Engineer: The target is a tetratricopeptide repeat-containing domain from a flowering plant (Mesangiospermae): MSEPEFSVKRTQHLGSLFFSGLLNEAKGLHKEALRAFRRAYGVEPTYVPSLVSIANVLRQQGMNNLSMPVVESYLTEALRLDGRNHSTWYNIGLLYKEKAKGGEASASIEAVECFEAATVLKESAPVEPFR

The starting antibody Fv, numbered sequentially along each chain: VH: QVQLQQSGADLVRPGASVKLSCTASGFRSNIKSNHWVKQRPEQGLEWIGRIWAKFEIPKYAPKFQDKATLTADTSSNTAYLQLSSLTSEDTAVYYCGRNKSLISWGQGTTLTVSS VL: DIVMTQSQKLMSTSVGDRVSITCKASQIIENYLAWYQQKPGQSPKPLIYLASNRYTGVPDRFTGSGSGTDFTLTINNVQSDDLADYFCLQHEDMTLTFGAGTKLELK

Here is the predicted structure of the unmutated complex.
């Protein structure tokens, strides 16, 4: 059984899908980006960057009472899988900022806390080649 | 509604170290920061620092950088304040709190430093 | 370093009065200001968050106002149960700074 060969092909496929998502997102092609990120999620459900990217694209498309719980679900799982990912904390901050716009004034305090956490984590991250 | 339970009062000698604890009860998200505050009679409230248990990177007020060490254990929902090289100036009540707006406070731990 | 100044250390009042407790920041902190009540032997009790919002269970005779640098906690129709120390807190930056407190007592 070729476990290492299967893992290499799966890792390369995951990388291609995620990179495609990033390229489409940079072009402003949100539907295409989301499709690629969701496929990456399907290949590896524990790949935190895909979870955060899905949440981010969904938020940018506009949030309502139906989509907000979905965004929150992706970010909650991302935080469970990796509590030190600054992008996860930043995106949770953006989620709370949207909640504050919806009339939940206390959510603005939570947003500020999450943005501070993201800043602290980014400042402690490895420098240069991992950006 | 989160309740914060702090460790009991302590009497220690100058030069020693002490470790105070604060345990959160109830099931809550780990996104809130854990804070520590010092209160001496007639001195008011002084912020010592904060820590997120999720990634355990502390921040200290400058006055406490060489006095206090903050740690946390996510599995027990417990934050810790260690105070070193104790002097009479460290005699105080120590509070823990949650969130930077301190929406919840522990009951306080009285520390007495006496020779 | 953001310094929070409560210029009135002690205020004497009577039941039924209106009292205003002030807090001034050394720099603009927008609305990142909270108020606490503390009675002897007790931990501080949260009253107001984000300058003007009451926590659940806080009577509406407690009103927070102000933004920027100048903040006020107003207590209308003071009750004997309101006799306590009152502290402001700023949390605009990555640090927390308390005011020195204002003690409210009966005349």
């Amino acid at each position: 059984m070729s476990e290492p060969e299967f893992s290499v092909k799966r890792t390369q496929h995951l990388g291609s899908l995620f990179f495609s998502g990033l390229l489409n997102e940079a072009k402003g092609l949100h539907k295409e980006a989301l499709r690629a990120f969701r496929r990456a999620y399907g290949v590896e459900p524990t790949y935190v960057p895909s979870l955060v990217s899905i949440a981010n694209v969904l938020r940018q498309q506009g949030m309502n009472n139906l989509s907000m719980p979905v965004v929150e679900s992706y970010l909650t799982e991302a935080l469970r899988l990796d509590g030190r990912n600054h992008s996860t904390w930043y995106n949770i901050g953006l989620l709370y900022k949207e909640k504050a716009k919806g009339g939940e004034a206390s959510a603005s305090i939570e947003a500020v806390e999450c943005f501070e956490a993201a800043t602290v984590l980014k400042e402690s991250a490895p420098v240069e080649p991992f950006r | 509604q989160v309740q914060l339970q702090q460790s009991g009062a302590d009497l220690v000698r100058p030069g020693a170290s002490v470790k105070l604890s604060c345990t959160a009860s109830g099931f809550r998200s780990n996104i809130k920061s854990n804070h520590w505050v010092k209160q001496r009679p007639e001195q008011g409230l002084e912020w010592i620092g904060r820590i997120w248990a999720k990634f355990e990177i502390p921040k200290y007020a400058p006055k406490f950088q060489d006095k206090a060490t903050l740690t946390a254990d996510t599995s027990s929902n417990t934050a810790y304040l260690q105070l070193s090289s104790l002097t009479s100036e460290d005699t105080a009540v120590y509070y823990c709190g949650r969130n930077k707006s301190l929406i919840s406070w522990g009951q306080g731990t009285t520390l007495t430093v006496s020779s | 370093d953001i310094v929070m100044t409560q210029s009135q250390k002690l205020m004497s009042t009577s039941v039924g009065d209106r009292v205003s407790i002030t807090c001034k920041a050394s720099q603009i902190i927008e609305n990142y200001l909270a108020w606490y009540q503390q009675k002897p032997g007790q931990s501080p009790k949260p009253l107001i968050y984000l300058a003007s919002n009451r926590y659940t269970g806080v009577p509406d005779r407690f009103t927070g106002s102000g933004s920027g640098t100048d903040f006020t906690l107003t207590i209308n129709n003071v009750q004997s149960d309101d006799l306590a120390d009152y502290f402001c807190l700023q949390h605009e930056d990555m640090t927390l700074t308390f005011g020195a407190g204002t003690k409210l007592e009966l005349k």

Where do they meet?

Analyst: Mainly along the target helix bearing I109, V112, E113, E116, A117 and V120, with W89 and the G83–R84 loop nearby. All structures and binding effects here are model predictions, not experimental findings.

Engineer: One mutant pairs heavy N99L with light M94E. The asparagine grazes target I109, E110 and E113, while the methionine rests against E116 and T119. Is it an improvement or a regression?

Analyst: Neither; predicted binding is on par, so the starting design remains the parent. Heavy L99 packs against target E113, but light E94 sits near the like-charged target E123. A gain and a penalty may cancel, though the pair can't establish that.

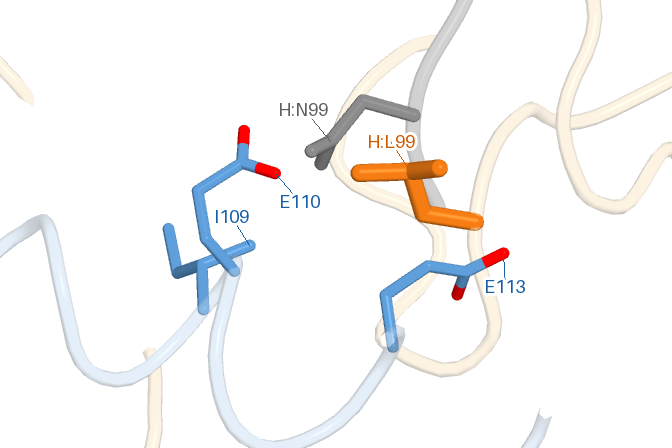
Heavy N99L near target I109, E110 and E113, with the old side chain gray, the new one orange and target residues blue. In every panel, a dashed line is a polar contact in that particular model; a bond that most other predictions lack is treated as absent in the text.

Engineer: Does light M94S alone, replacing that same methionine, give the target a stronger partner?

Analyst: Yes, a stronger one in the prediction, and it becomes the parent. The serine only brushes target E116. Heavy W52 gains target V120 and light Y55 gains I109, while heavy R50 loses its salt bridge to E116 and light L50 leaves I109. A small, uncharged side chain may let the antibody settle better by this acidic patch.

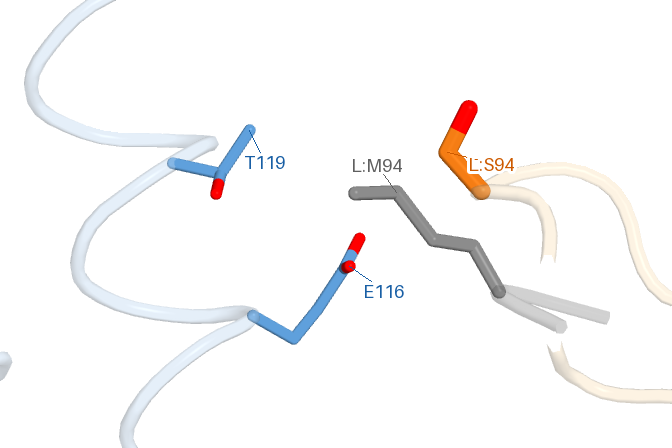
Light M94S beside target E116 and T119.

Engineer: Heavy A53 in CDR-H2 has no steady target contact. Is A53P expected to keep, gain or lose binding?

Analyst: Likely to lose it, so the parent stays. Proline makes no steady contact either, leaving no direct explanation. Its ring restricts the backbone, which could disturb the neighboring heavy W52 and F55.

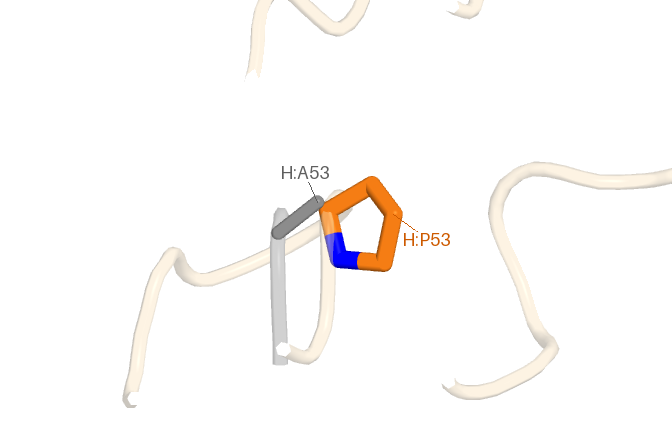
Heavy A53P, with no target residue close enough to show.

Engineer: Heavy F55 packs against target R84, W89, A117 and L121, and its backbone hydrogen-bonds to R84. Is F55Y an improvement or a regression?

Analyst: A large predicted regression. Tyrosine hydrogen-bonds to the backbone of target G83, but gives up W89, A117 and the bond to R84. Heavy K100 also loses its backbone bond to target E113. Satisfying the added hydroxyl probably draws the ring out of its hydrophobic seat.

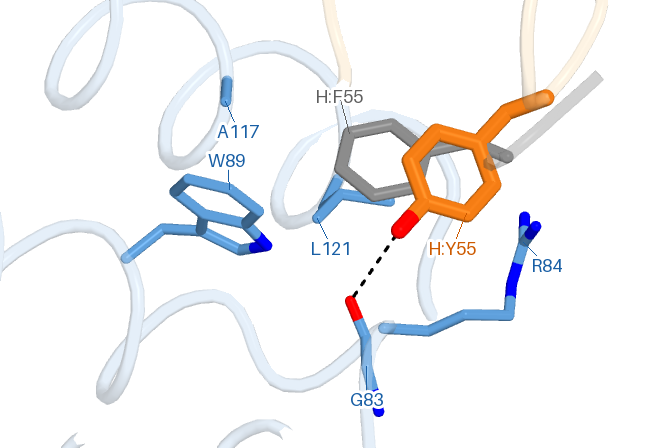
Heavy F55Y among target G83, R84, W89, A117 and L121.

Engineer: Heavy W52 lies across target E113, E116, A117 and V120. Does W52V make a stronger partner?

Analyst: No, a weaker one is predicted. Valine keeps only target V120, and the pose shifts. New polar contacts form, but heavy S33 loses its bonds to target E113 and heavy K32 its salt bridge to E110. Valine seems too small to span this stretch of helix.

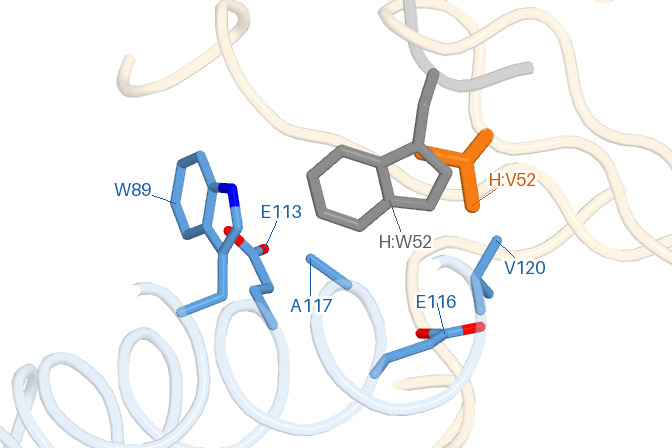
Heavy W52V with target W89, E113, E116, A117 and V120.

Engineer: Heavy K54 skims target G83 and R84, and heavy I57 packs against V120. Should K54G with I57L keep, gain or lose binding?

Analyst: It is likely to lose a great deal. Glycine has no steady contact and leucine still meets target V120, so the contacts explain little. Glycine may loosen the loop, or leucine may fit differently; neither swap can be singled out.

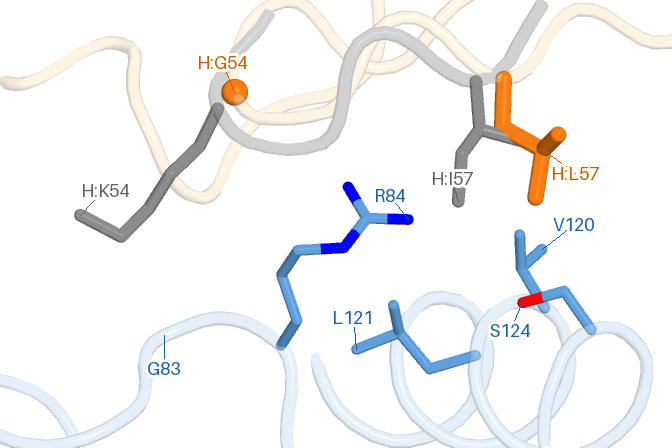
Heavy K54G and I57L near target G83, R84, V120, L121 and S124.

Engineer: In this parent, heavy R50 only lightly touches target E116 and V120. Is R50F an improvement or a regression?

Analyst: A modelled regression. Phenylalanine finds no steady contact, and heavy N99 comes off target E113, light Y32 off V112, and light Y49 loses a bond to the S106 backbone. Arginine's positive charge probably suits this acidic surface even without a persistent salt bridge.

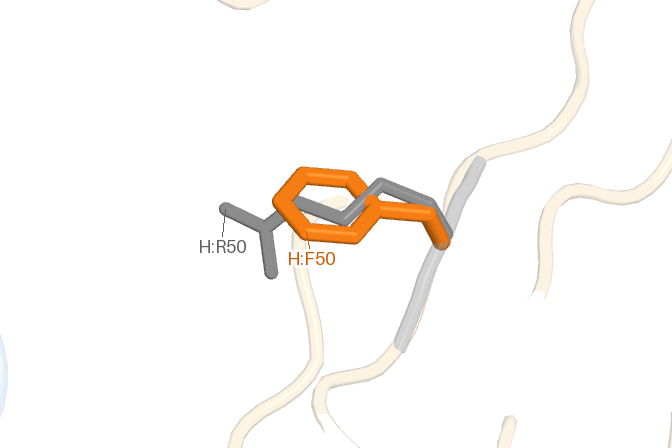
Heavy R50F, with the old binder laid onto the new pose and no target residue close enough to show.

Engineer: Heavy S33 in CDR-H1 hydrogen-bonds to target E113 through both backbone and side chain. Does S33T give a stronger partner?

Analyst: No, a far weaker one by prediction. Threonine merely grazes target E113 and E116, and both bonds disappear, although heavy N99 picks one up to E113. The hydroxyl is still there, so the extra methyl probably spoils a tight geometry.

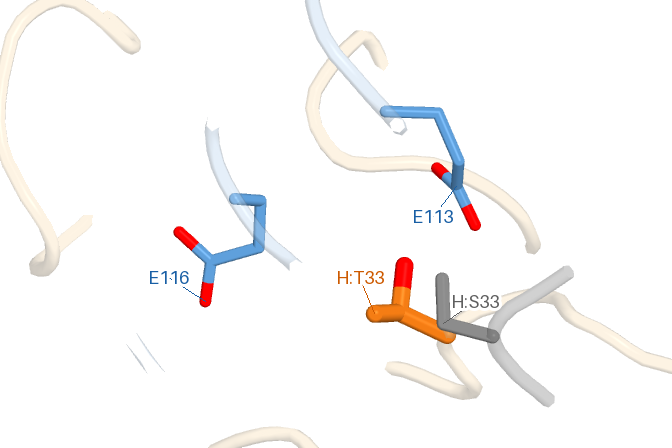
Heavy S33T beside target E113 and E116.

Engineer: Now heavy S33Y with W52R, replacing both that serine and the tryptophan lying across the target helix. Is binding expected to hold, rise or fall?

Analyst: It is expected to fall sharply. No reliable pose emerges, so there are no new contacts to describe. Tyrosine may crowd target E113, and arginine may be a poor cover for A117 and V120, but their effects can't be separated.

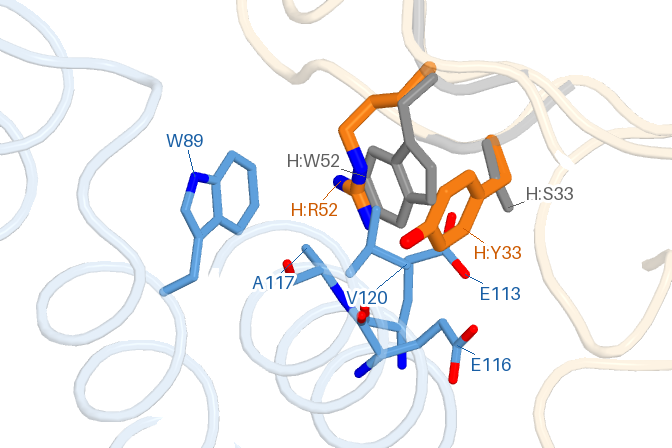
Heavy S33Y and W52R laid onto the parent's pose, with target W89, E113, E116, A117 and V120.

Engineer: Light Y55 in CDR-L2 rests against target I109. Is Y55L an improvement or a regression?

Analyst: Neither; it is predicted to perform on par, and the parent is retained. Leucine has no steady contact, while heavy K100 and light L50 gain packing on target V112. The tyrosine's contact appears dispensable.

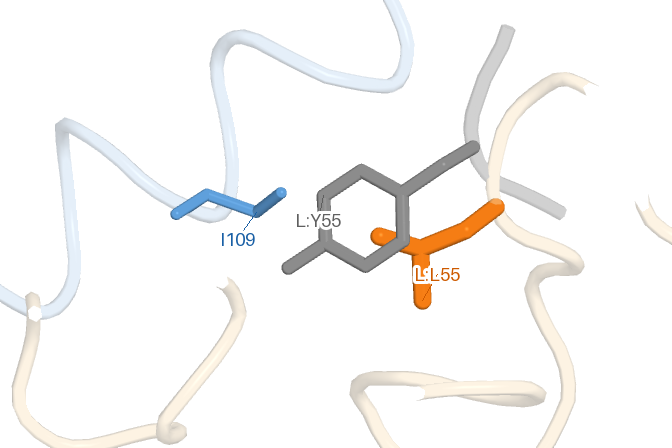
Light Y55L near target I109.

Engineer: Take heavy W52F with light Y32F. The tryptophan covers target E113, E116, A117 and V120, and the tyrosine packs against V112. Is this mutant a stronger partner?

Analyst: Yes, it is predicted to be stronger, and both swaps carry forward into the new parent. Heavy F52 keeps target E116, A117 and V120, and light F32 keeps V112. Phenylalanine plausibly preserves the flat face that valine lacks, while hydrophobic V112 has no use for a hydroxyl. Either swap, or both, could account for the gain.

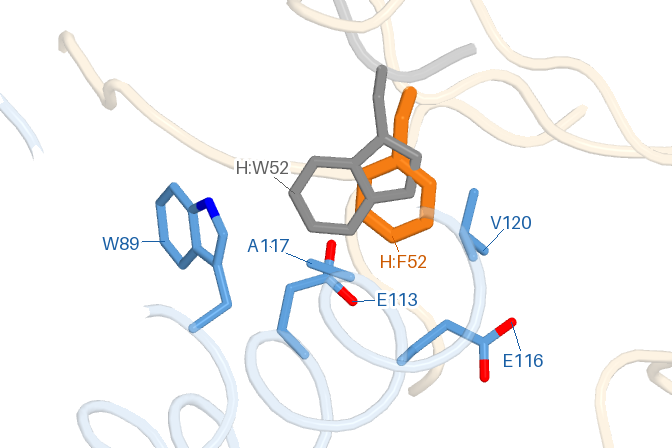
Heavy W52F with target W89, E113, E116, A117 and V120.

Engineer: Heavy I31 packs against target W89 and A117. Heavy K100 in CDR-H3 touches V112, salt-bridges to E116 and bonds to E113 through its backbone. Should I31L with K100R keep, gain or lose binding?

Analyst: It is likely to lose binding. Leucine holds target W89 but drops A117. Arginine retains the polar links, with its packing moving from target E116 to E113. Changed shape at either position might be responsible.

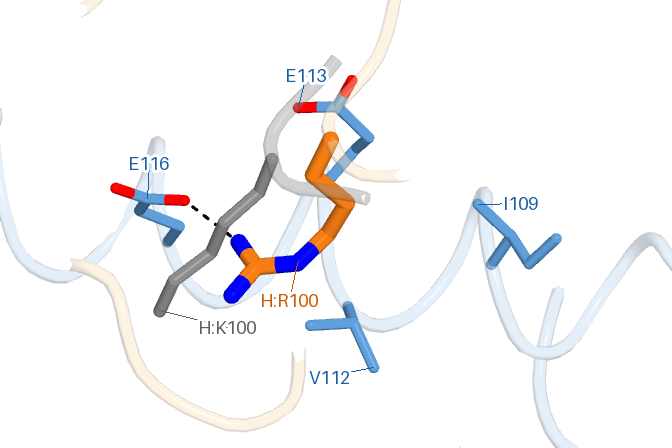
Heavy K100R with target I109, V112, E113 and E116.

Engineer: Heavy I57 meets target V120, and heavy S101 just brushes I109. Is I57Y with S101A an improvement or a regression?

Analyst: A large regression, as computed. Tyrosine still touches target V120 and alanine packs against I109, but heavy F52 loses V120 and heavy I103 loses I109. The larger ring may crowd heavy F52, although the serine swap could also contribute.

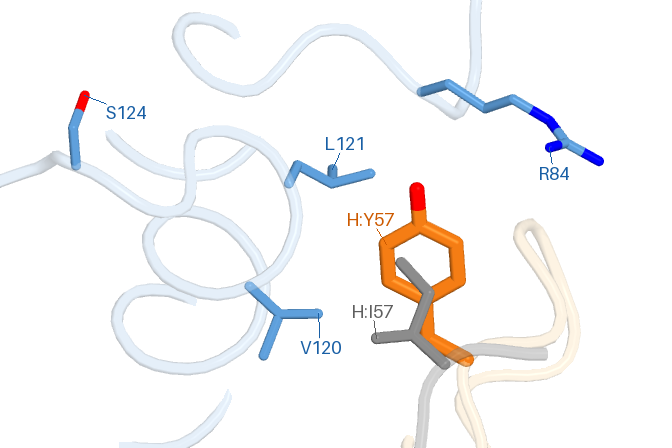
Heavy I57Y near target R84, V120, L121 and S124.

Engineer: Light L50 sits against target S108 and V112. Does L50Y give the target a stronger partner?

Analyst: No, the prediction is much weaker. Tyrosine keeps both contacts and adds a hydrogen bond to the backbone of target S108, so the contacts don't explain the loss. The ring may be too bulky here.

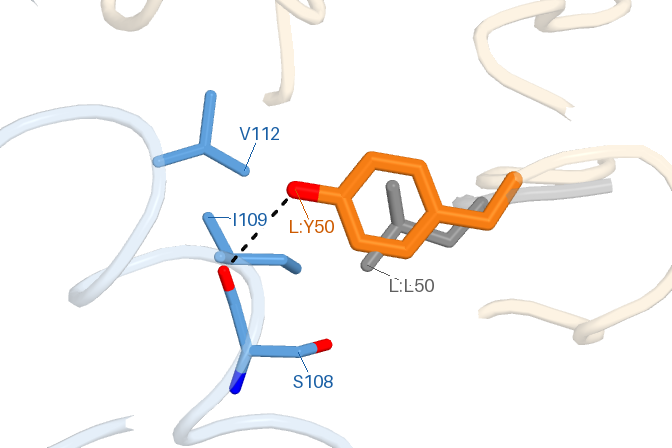
Light L50Y with target S108, I109 and V112.

Engineer: What about heavy K100R alone, replacing the lysine that contacts target V112, E113 and E116? Is it expected to keep, gain or lose binding?

Analyst: Likely to lose it, even though arginine forms salt bridges to both target E113 and E116. The swap is therefore unfavorable without heavy I31L. Lysine's slimmer tip may fit better than the broad guanidinium group.

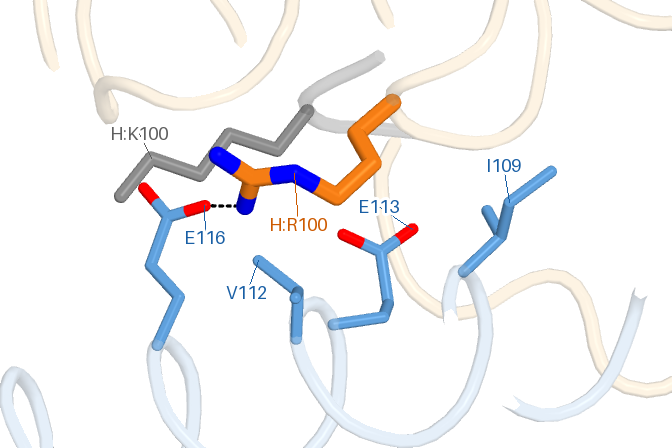
Heavy K100R alone, with target I109, V112, E113 and E116.

Engineer: Heavy P58 in CDR-H2 makes no steady target contact. Is P58I an improvement or a regression?

Analyst: A large predicted regression. Isoleucine has no steady contact either, yet the pose shifts: heavy I31 leaves target W89, and heavy S33 trades its bonds to E113 for one to E116. Proline probably helps hold the loop in shape.

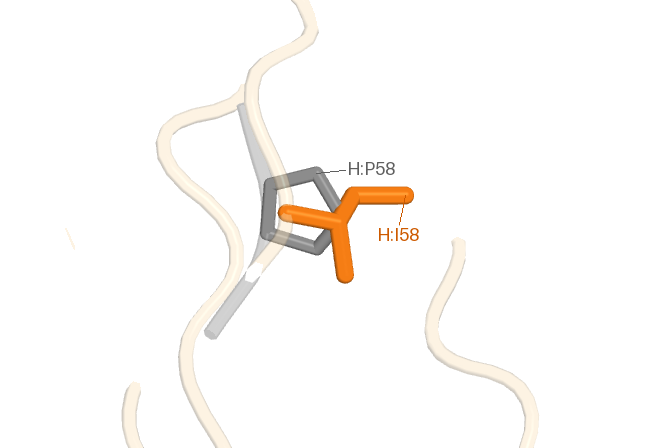
Heavy P58I, with no target residue close enough to show.

Engineer: Which design comes out best overall?

Analyst: The one carrying light M94S, heavy W52F and light Y32F: VH: QVQLQQSGADLVRPGASVKLSCTASGFRSNIKSNHWVKQRPEQGLEWIGRIFAKFEIPKYAPKFQDKATLTADTSSNTAYLQLSSLTSEDTAVYYCGRNKSLISWGQGTTLTVSS VL: DIVMTQSQKLMSTSVGDRVSITCKASQIIENFLAWYQQKPGQSPKPLIYLASNRYTGVPDRFTGSGSGTDFTLTINNVQSDDLADYFCLQHEDSTLTFGAGTKLELK

It is predicted to bind better than the start, with moderate confidence in the interface. In this complex, light S94 hydrogen-bonds to target E116, and heavy R50 forms a salt bridge to it.

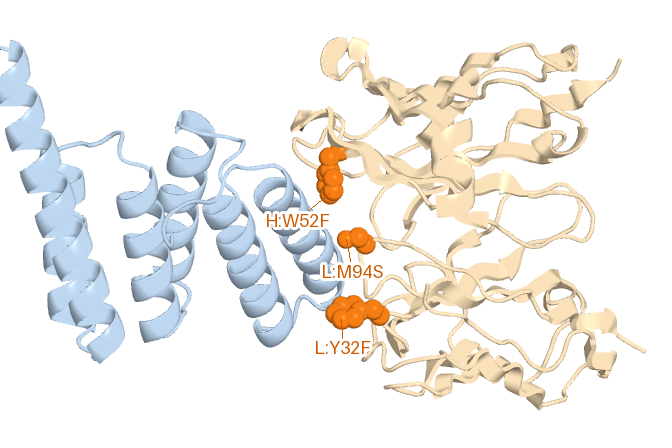
The whole final complex, with the target pale blue, the binder pale orange and side chains that differ from the start as orange spheres.

Engineer: So what does this target want from a binder?

Analyst: The predictions favor precise polar contacts to its glutamates: a small serine at heavy 33 for target E113, and heavy K100 and R50 for E116. Heavy K32 pairs with target E110, though no mutant tests it. Light 94 does best small and uncharged.

Around these, they favor close-fitting hydrophobic side chains: heavy F55 against target W89, A117 and L121, an aromatic ring at heavy 52 over A117 and V120, and light L50 and F32 against V112. Heavy I31 and I57 are sensible to keep, though their replacements appear only in pairs.

They disfavor tyrosine at heavy 55 or light 50, extra bulk at heavy 33, valine at heavy 52 and arginine at heavy 100, so an added hydrogen bond or salt bridge is no guarantee of better fit. They also favor leaving heavy A53 and P58 alone, since residues without steady target contacts may still shape the loop that makes them.